The binder covers a largely helical surface near the N-terminus of nuclear transport factor 2, together with a neighbouring strand and loop. It is a nanobody, numbered here sequentially along its chain rather than by an antibody scheme.

Target sequence: MGDKPIWEHIGSSFIQHYYQLFDNDRTQLGAIYIDASCLTWEGQQFQGKAAIVEKLSSLPFQKIQHSIMAQDHQPTPDSCIISMAVGQLKVDEDPIMGFHQMFLLKNINDAWVCTNDMFRLALHNFG

Starting binder: QVQLQESGGGLVQAGGSLRLSCAASGNTSILYSMGWYRQAPGKEREFVAAIDLDGSTTYADSVKGRFTISRDNAKNTVYLQMNSLKPEDTAVYYCASLLQHYWGQGTQVTVSS

Predicted starting complex, target first:
């Protein structure tokens, strides 16, 4: 097992933490966003921690489980981290669906927070 | 709440070895990648080593080949094996979670020439 870049440790920890919170109690996701954060959910934008948590809390399902199949992480020139997750999710008793989600992570006050978040379901893949 | 407690520091002669431990308690299910940092008097805190849940590691260049980070997930404990210690390794060593900024209280390591 070779040396793993530090941004991969941080990015993978964020992804694990994010989906653990999301799947168990998404009302707790406010701690990972800030007032400057922006979420794009299936093309619709939500600005700020309060609007983001309200959107995520209002999603119309009782149970969800994300399964992460792949993730990629990149450092940015200004010391942020881009993290991308690709996987599957199961909502209630619905068929499993694919998804993609990208996060921009920034270290603020000695904590990594998400400042940008883009989510899409993977409808009708290219391949 | 998560609490981190370091132990195993002390005084050692140059060339010697020490093994630090970091025991986690509380809501440890939110801990993922863990690391060691150190701070010498009058200097900034600096990264030493990190380890994720699957055992992948990262080391600062100044400690590669001399220090080994490991973890025992069943015990919620992270270790730092420090070999071939140099006076330059003298510092307070801190255990931390990389994502959430939980920090231990620190343990003093002093390497005498």

At the start, the binder's CDR1 lies along the target helix from H9 to Q20, while CDR2 meets target K4 and H9. CDR3 spans the helix and target D110 to W112. All structures and binding outcomes described here are computed predictions, not measurements.

## Design 1: positions 30 and 32

Carrying I30→L and Y32→H, the binder is predicted to interact more strongly than the starting design, and becomes the incumbent. L30 rests against target H17 as isoleucine did. H32 keeps a hydrogen bond to target Q20 but gives up the one to H17. Nearby, the backbone of binder S29 gains a bond to target Q20, while binder S33 loses its hydrogen bonds. This mixed exchange singles out neither mutation.

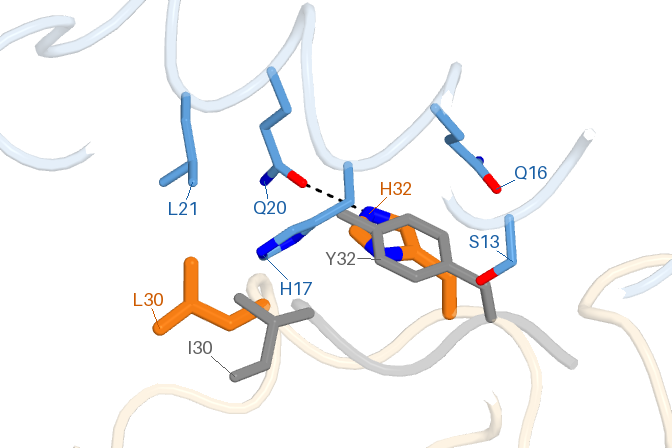
Y32→H and I30→L, with old side chains in gray, new ones in orange, and target residues including Q16, H17 and Q20 in blue. Each close-up shows one of several predicted models, with close polar atoms joined by dashes; a bond that most other predictions lack is treated as absent in the text.

## Design 2: positions 30 and 32

The pair L30→V and H32→S greatly weakens predicted affinity. V30 only grazes target H17, and S32 loses the ring's packing against target Q16 and H17 and its bond to Q20. The smaller side chains probably cannot reach the helix well.

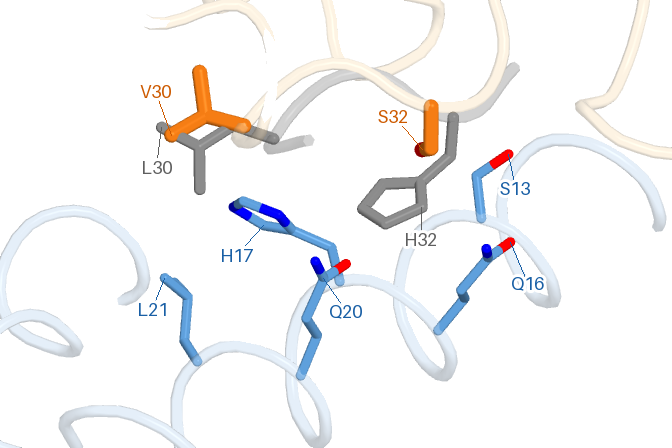
H32→S and L30→V beside target Q16, H17 and Q20.

## Design 3: positions 29, 52 and 53

If S29→P, D52→M and L53→F are introduced, binding is expected to weaken sharply. The binder cannot be placed reliably, so its new contacts are unknown. Methionine cannot reproduce the salt bridge from binder D52 to target K4, which is one possible cause.

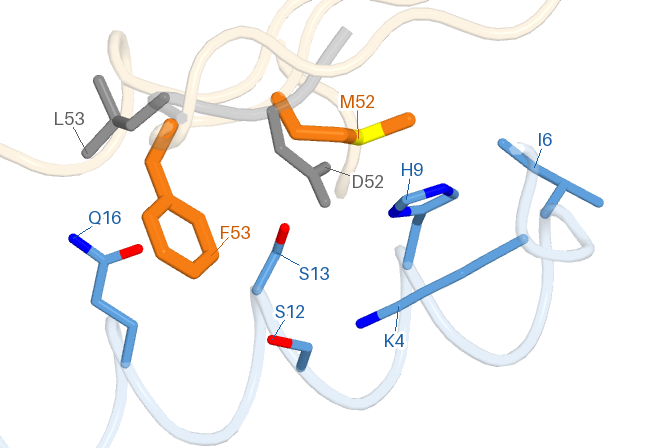
D52→M and L53→F with target K4, H9 and Q16.

## Design 4: positions 32 and 52

Against the incumbent, H32→L with D52→S is far weaker in predicted binding. L32 merely brushes target H17 and offers no hydrogen bond to Q20. S52 forfeits the salt bridge to target K4 and the bond to H9. New contacts elsewhere, including a salt bridge from binder K64 to target D3, apparently do not compensate.

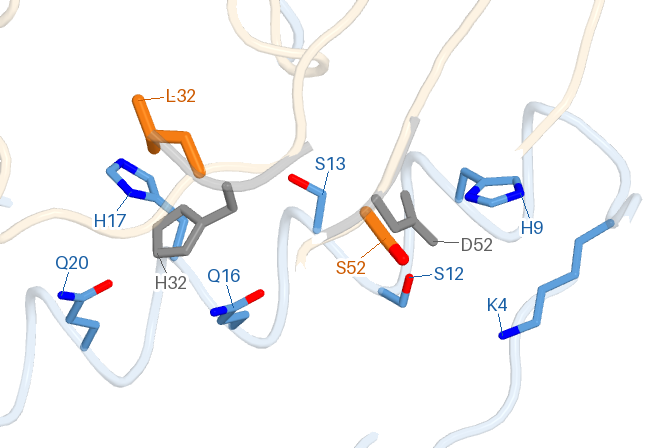
H32→L and D52→S with target K4, H9, H17 and Q20.

## Design 5: positions 57 and 99

With T57→H and L99→F, the modelled interaction is much weaker than the incumbent's. H57 reaches target G2, whereas threonine made only glancing contacts. F99 retains the backbone hydrogen bond to target W112 but loses leucine's contact with F14, and binder H32 loses its bond to target Q20. The rigid ring may fit poorly between helix and strand.

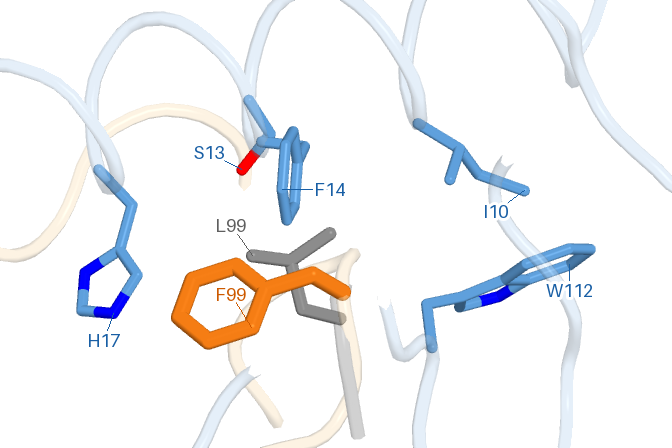
L99→F among target S13, F14, H17 and W112.

## Design 6: positions 32, 57 and 58

Together, H32→Y, T57→A and T58→V lower computed affinity. Y32 preserves histidine's contacts, and position 57 stays marginal. V58 still meets target H9 but lacks threonine's contacts with D3 and I6 and its hydrogen bond to the K4 backbone. The visible losses lie at position 58, although that does not establish the cause.

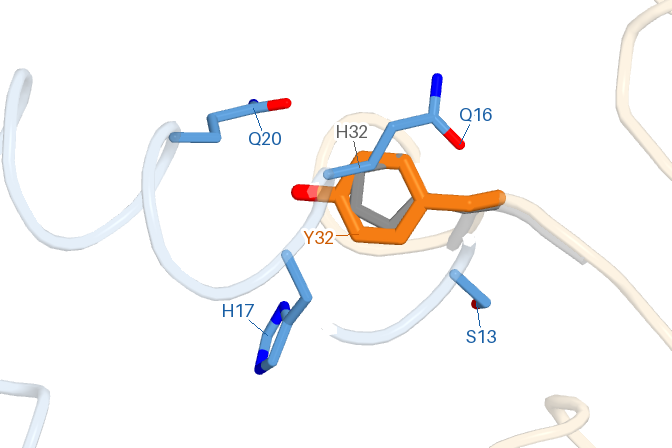
H32→Y beside target Q16, H17 and Q20.

## Design 7: positions 58 and 100

When T58→V and Q100→G are introduced, predicted binding improves, and both are carried forward. V58 again retains only target H9. G100 gives up glutamine's hydrogen bond to target N107 and its packing against D110 and W112, while binder W103 comes against target D110. The contacts, mostly lost, do not explain the gain, but the result shows that valine at 58 is tolerated.

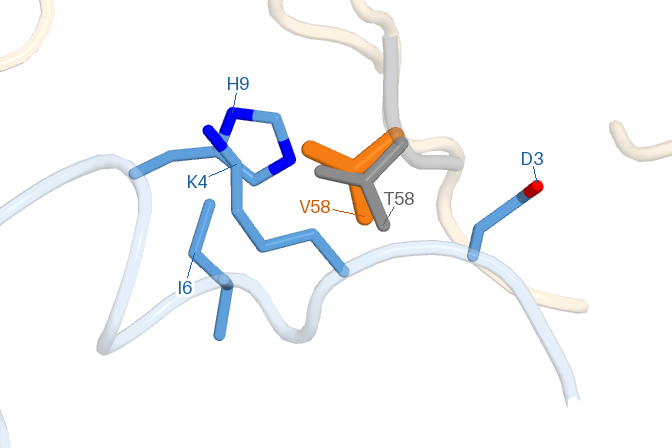
T58→V near target D3, K4, I6 and H9.

## Design 8: positions 32, 33 and 101

Bearing H32→F, S33→D and H101→N, the binder forms a stronger predicted interaction and becomes the incumbent. F32 lies across target Q16, H17 and Q20 without a hydrogen bond. Where serine made little contact, D33 hydrogen-bonds to target H9 and, through its backbone, to S13. N101 trades a bond to the target W112 backbone for one to H17. Closer engagement of the helix may explain the joint gain.

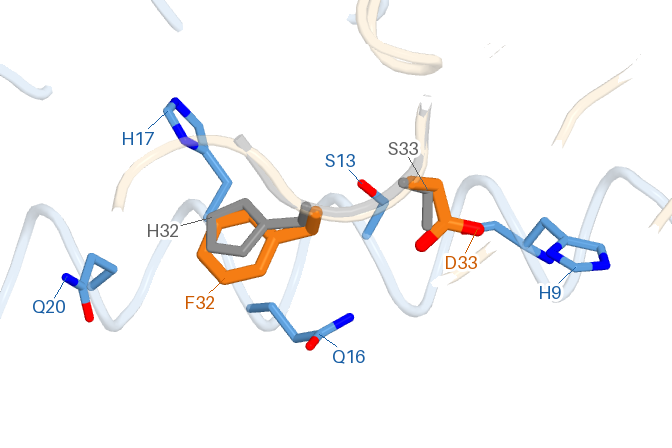
H32→F and S33→D along target H9, S13, Q16, H17 and Q20.

## Design 9: positions 32, 52 and 98

The combination F32→L, D52→S and L98→I sharply reduces predicted affinity. L32 no longer reaches target Q20, S52 loses the salt bridge to target K4, and I98 exchanges target H9 for I6. Binder D33 also loses part of its hold on the helix. As in design 4, L32 and S52 appear together, so their costs cannot be separated.

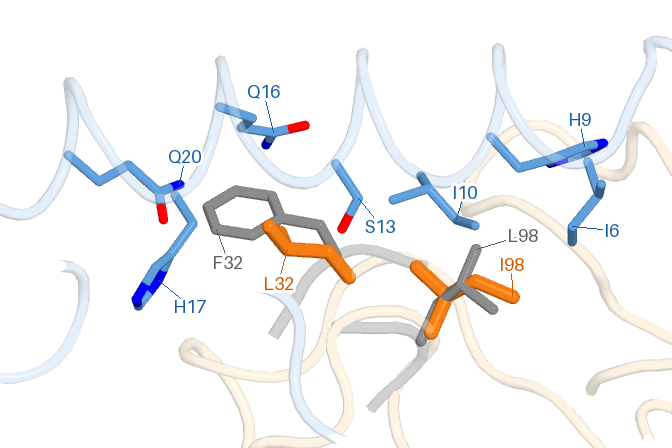
F32→L and L98→I with target I6, H9, I10, H17 and Q20.

## Design 10: positions 52, 58 and 59

If the binder takes D52→E, V58→Y and Y59→T, computed binding weakens greatly. E52 keeps the salt bridge to target K4, Y58 still meets target I6 and H9, and position 59 stays off the interface. However, binder D33 loses its contacts with target H9. The larger side chains may disturb the fit around that histidine, and preserving the charge at 52 is not enough here.

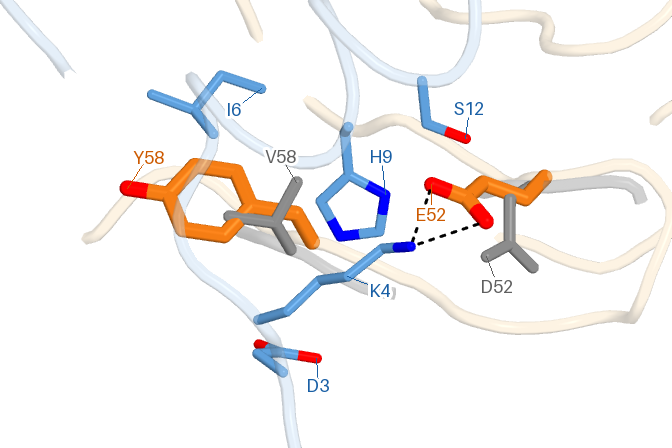
V58→Y and D52→E around target K4, I6 and H9.

## Design 11: positions 32 and 100

Compared with the incumbent, F32→Y with G100→Q is predicted to bind far more weakly. The mutations add a hydroxyl to the ring and restore a side chain in CDR3. Both residues were present in the starting binder, yet here no dependable arrangement of the complex emerges, so contacts cannot explain the drop.

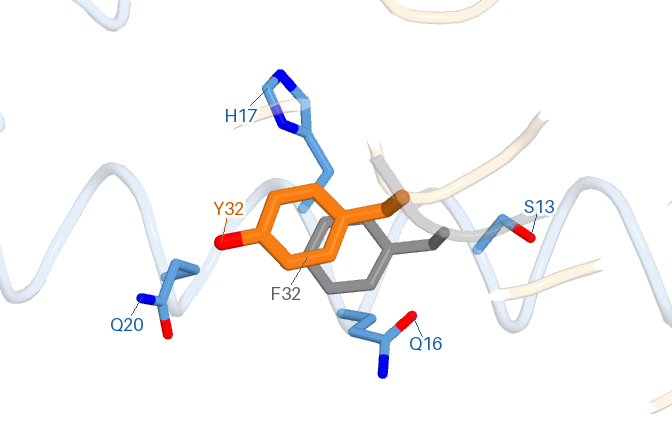
F32→Y with target S13, Q16, H17 and Q20.

## Design 12: positions 53 and 99

Carrying L53→T and L99→F, the binder makes a much weaker modelled interaction and shifts on the target. Position 53 remains at the fringe of target Q16. F99 touches more target residues than leucine but loses the backbone hydrogen bond to W112, and binder D33 lets go of target H9. Alongside design 5, this suggests that phenylalanine fits here only at the expense of other contacts.

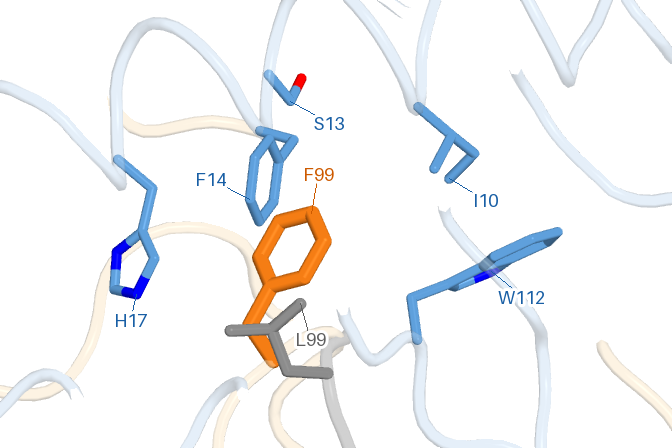
L99→F among target I10, F14, H17 and W112, with the old binder laid onto the new pose.

## Design 13: positions 33 and 58

Pairing D33→N with V58→A cuts predicted affinity steeply. N33 bonds to the backbone of target H9 and to S12, replacing aspartate's pattern of bonds to H9 and S13. A58 only skims target I6 and H9, which valine covered. The lost charge, the lost nonpolar contact or both may be responsible.

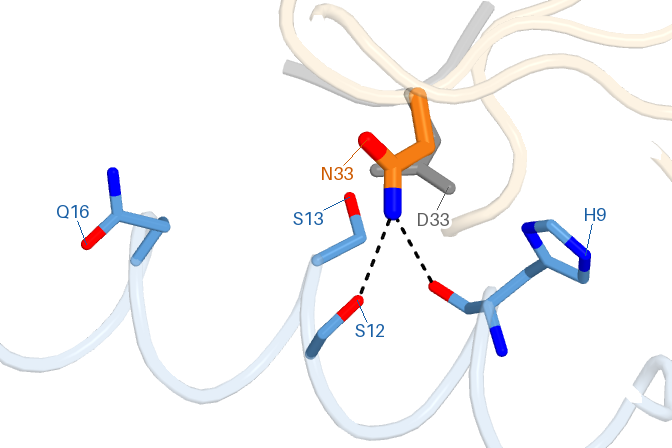
D33→N beside target H9, S12 and S13.

## Design 14: positions 30 and 53

Once L30→T and L53→M are introduced, binding is expected to weaken. Both leucines make only light contact, which T30 loses with target L21 and M53 with target Q16. Binder D33 again loses target H9, so the cost may be indirect.

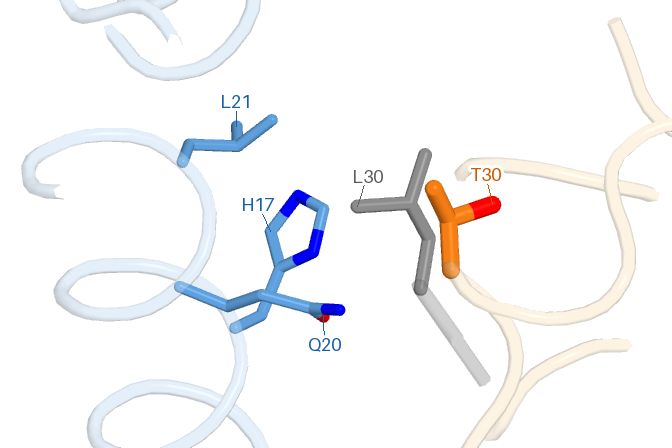
L30→T near target H17, Q20 and L21.

## Design 15: positions 30 and 32

Relative to the incumbent, L30→T with F32→W is weaker in computed binding. T30 retains only a faint contact with target Q20. W32 meets target S13 and Q16, leaving H17 and Q20, which phenylalanine covered. Reduced coverage around target H17 is a plausible cause, and both mutations contribute to that reduction.

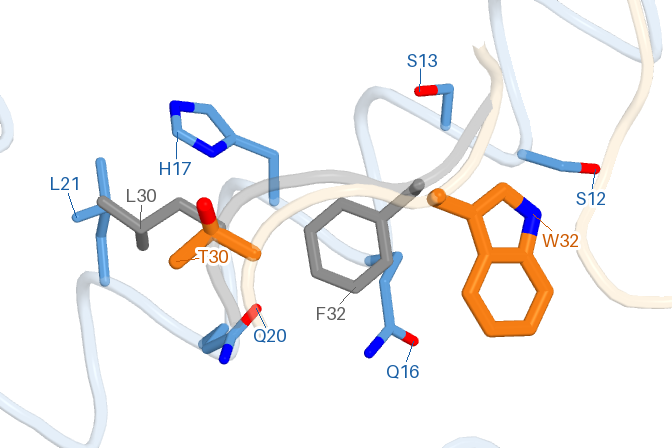
F32→W and L30→T along target S13, Q16, H17 and Q20.

## Design 16: positions 57 and 101

With T57→A and N101→F, the binder forms a stronger predicted interaction than the incumbent and replaces it. Position 57 remains peripheral. F101 exchanges asparagine's hydrogen bond to target H17 for packing against target H17, I32, A111, W112 and V113, and binder L99 gains target I10. Covering this largely nonpolar patch with a ring is a plausible explanation, although neither mutation is tested alone.

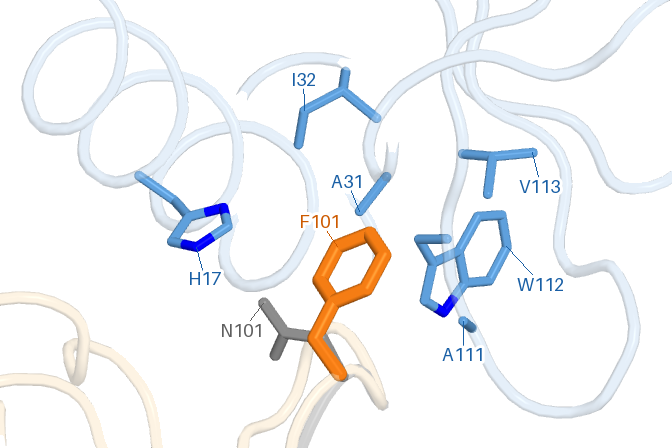
N101→F among target H17, I32, A111, W112 and V113.

## Design 17: positions 29 and 102

The mutations S29→L and Y102→H greatly lower modelled affinity. L29, like serine, hardly reaches target Q20, and H102 loses a faint contact with target H17. These direct changes explain little. Binder D33 loses its hydrogen bonds and binder L99 loses target I10, which may reflect altered loop shapes.

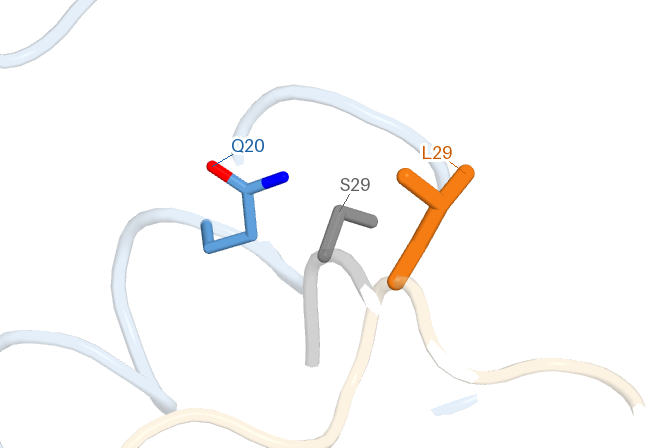
S29→L beside target Q20.

## Design 18: positions 33 and 99

If D33→F and L99→V are introduced, predicted binding falls steeply, and the complex is too uncertain for contacts to be read. Phenylalanine cannot supply aspartate's side-chain hydrogen bond to target H9. Valine may also be too short to span target I10, S13, F14 and H17 as leucine does.

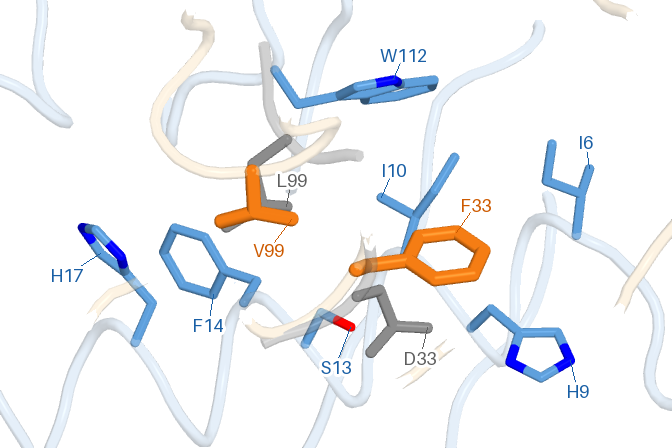
L99→V and D33→F with target H9, S13, F14, H17 and W112.

## What the predictions favor

Design 16 is the best overall, with a confidently modelled interface and far stronger predicted binding than the start. Its net mutations are I30→L, Y32→F, S33→D, T57→A, T58→V, Q100→G and H101→F.

Final binder: QVQLQESGGGLVQAGGSLRLSCAASGNTSLLFDMGWYRQAPGKEREFVAAIDLDGSAVYADSVKGRFTISRDNAKNTVYLQMNSLKPEDTAVYYCASLLGFYWGQGTQVTVSS

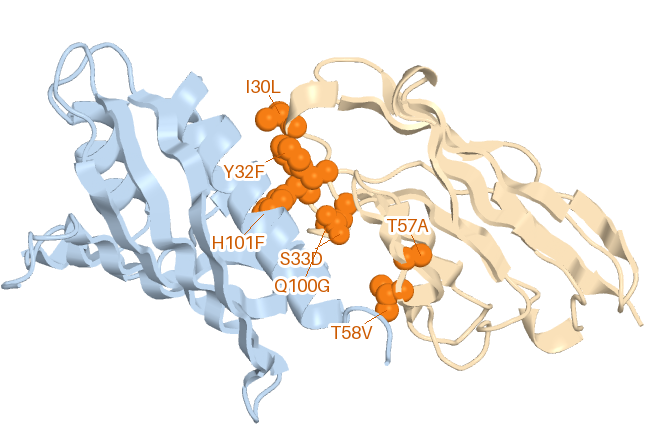
The whole final complex, with the target in pale blue, the binder in pale orange and side chains that differ from the start as orange spheres.

Because mutations always arrive in groups, preferences at single positions are inferences. The predictions favor nonpolar side chains of the right size around target H17. Binder L30 reaches target L21, binder F32 lies across target Q16, H17 and Q20, and binder F101 covers the patch formed by target I32 and A111 to V113. Binder L99 fits against the helix while its backbone bonds to target W112, with glycine accepted next to it. Further along, binder F47, V58 and L98 together cover target I6, H9 and I10.

The favored polar anchors are short acidic side chains: binder D33 against target H9 and S13, and binder D52 paired with target K4. Framework R45 adds a salt bridge to target D110, though its importance is untested.

The predictions disfavor designs that replace binder D52 or L99, even conservatively, or that exchange D33 for asparagine or phenylalanine. They also argue against serine, leucine or tryptophan at 32, a return to tyrosine there, shorter residues at 30, and alanine or tyrosine at 58. Lightly contacting loop positions deserve caution too, since changes there can coincide with the loss of central contacts.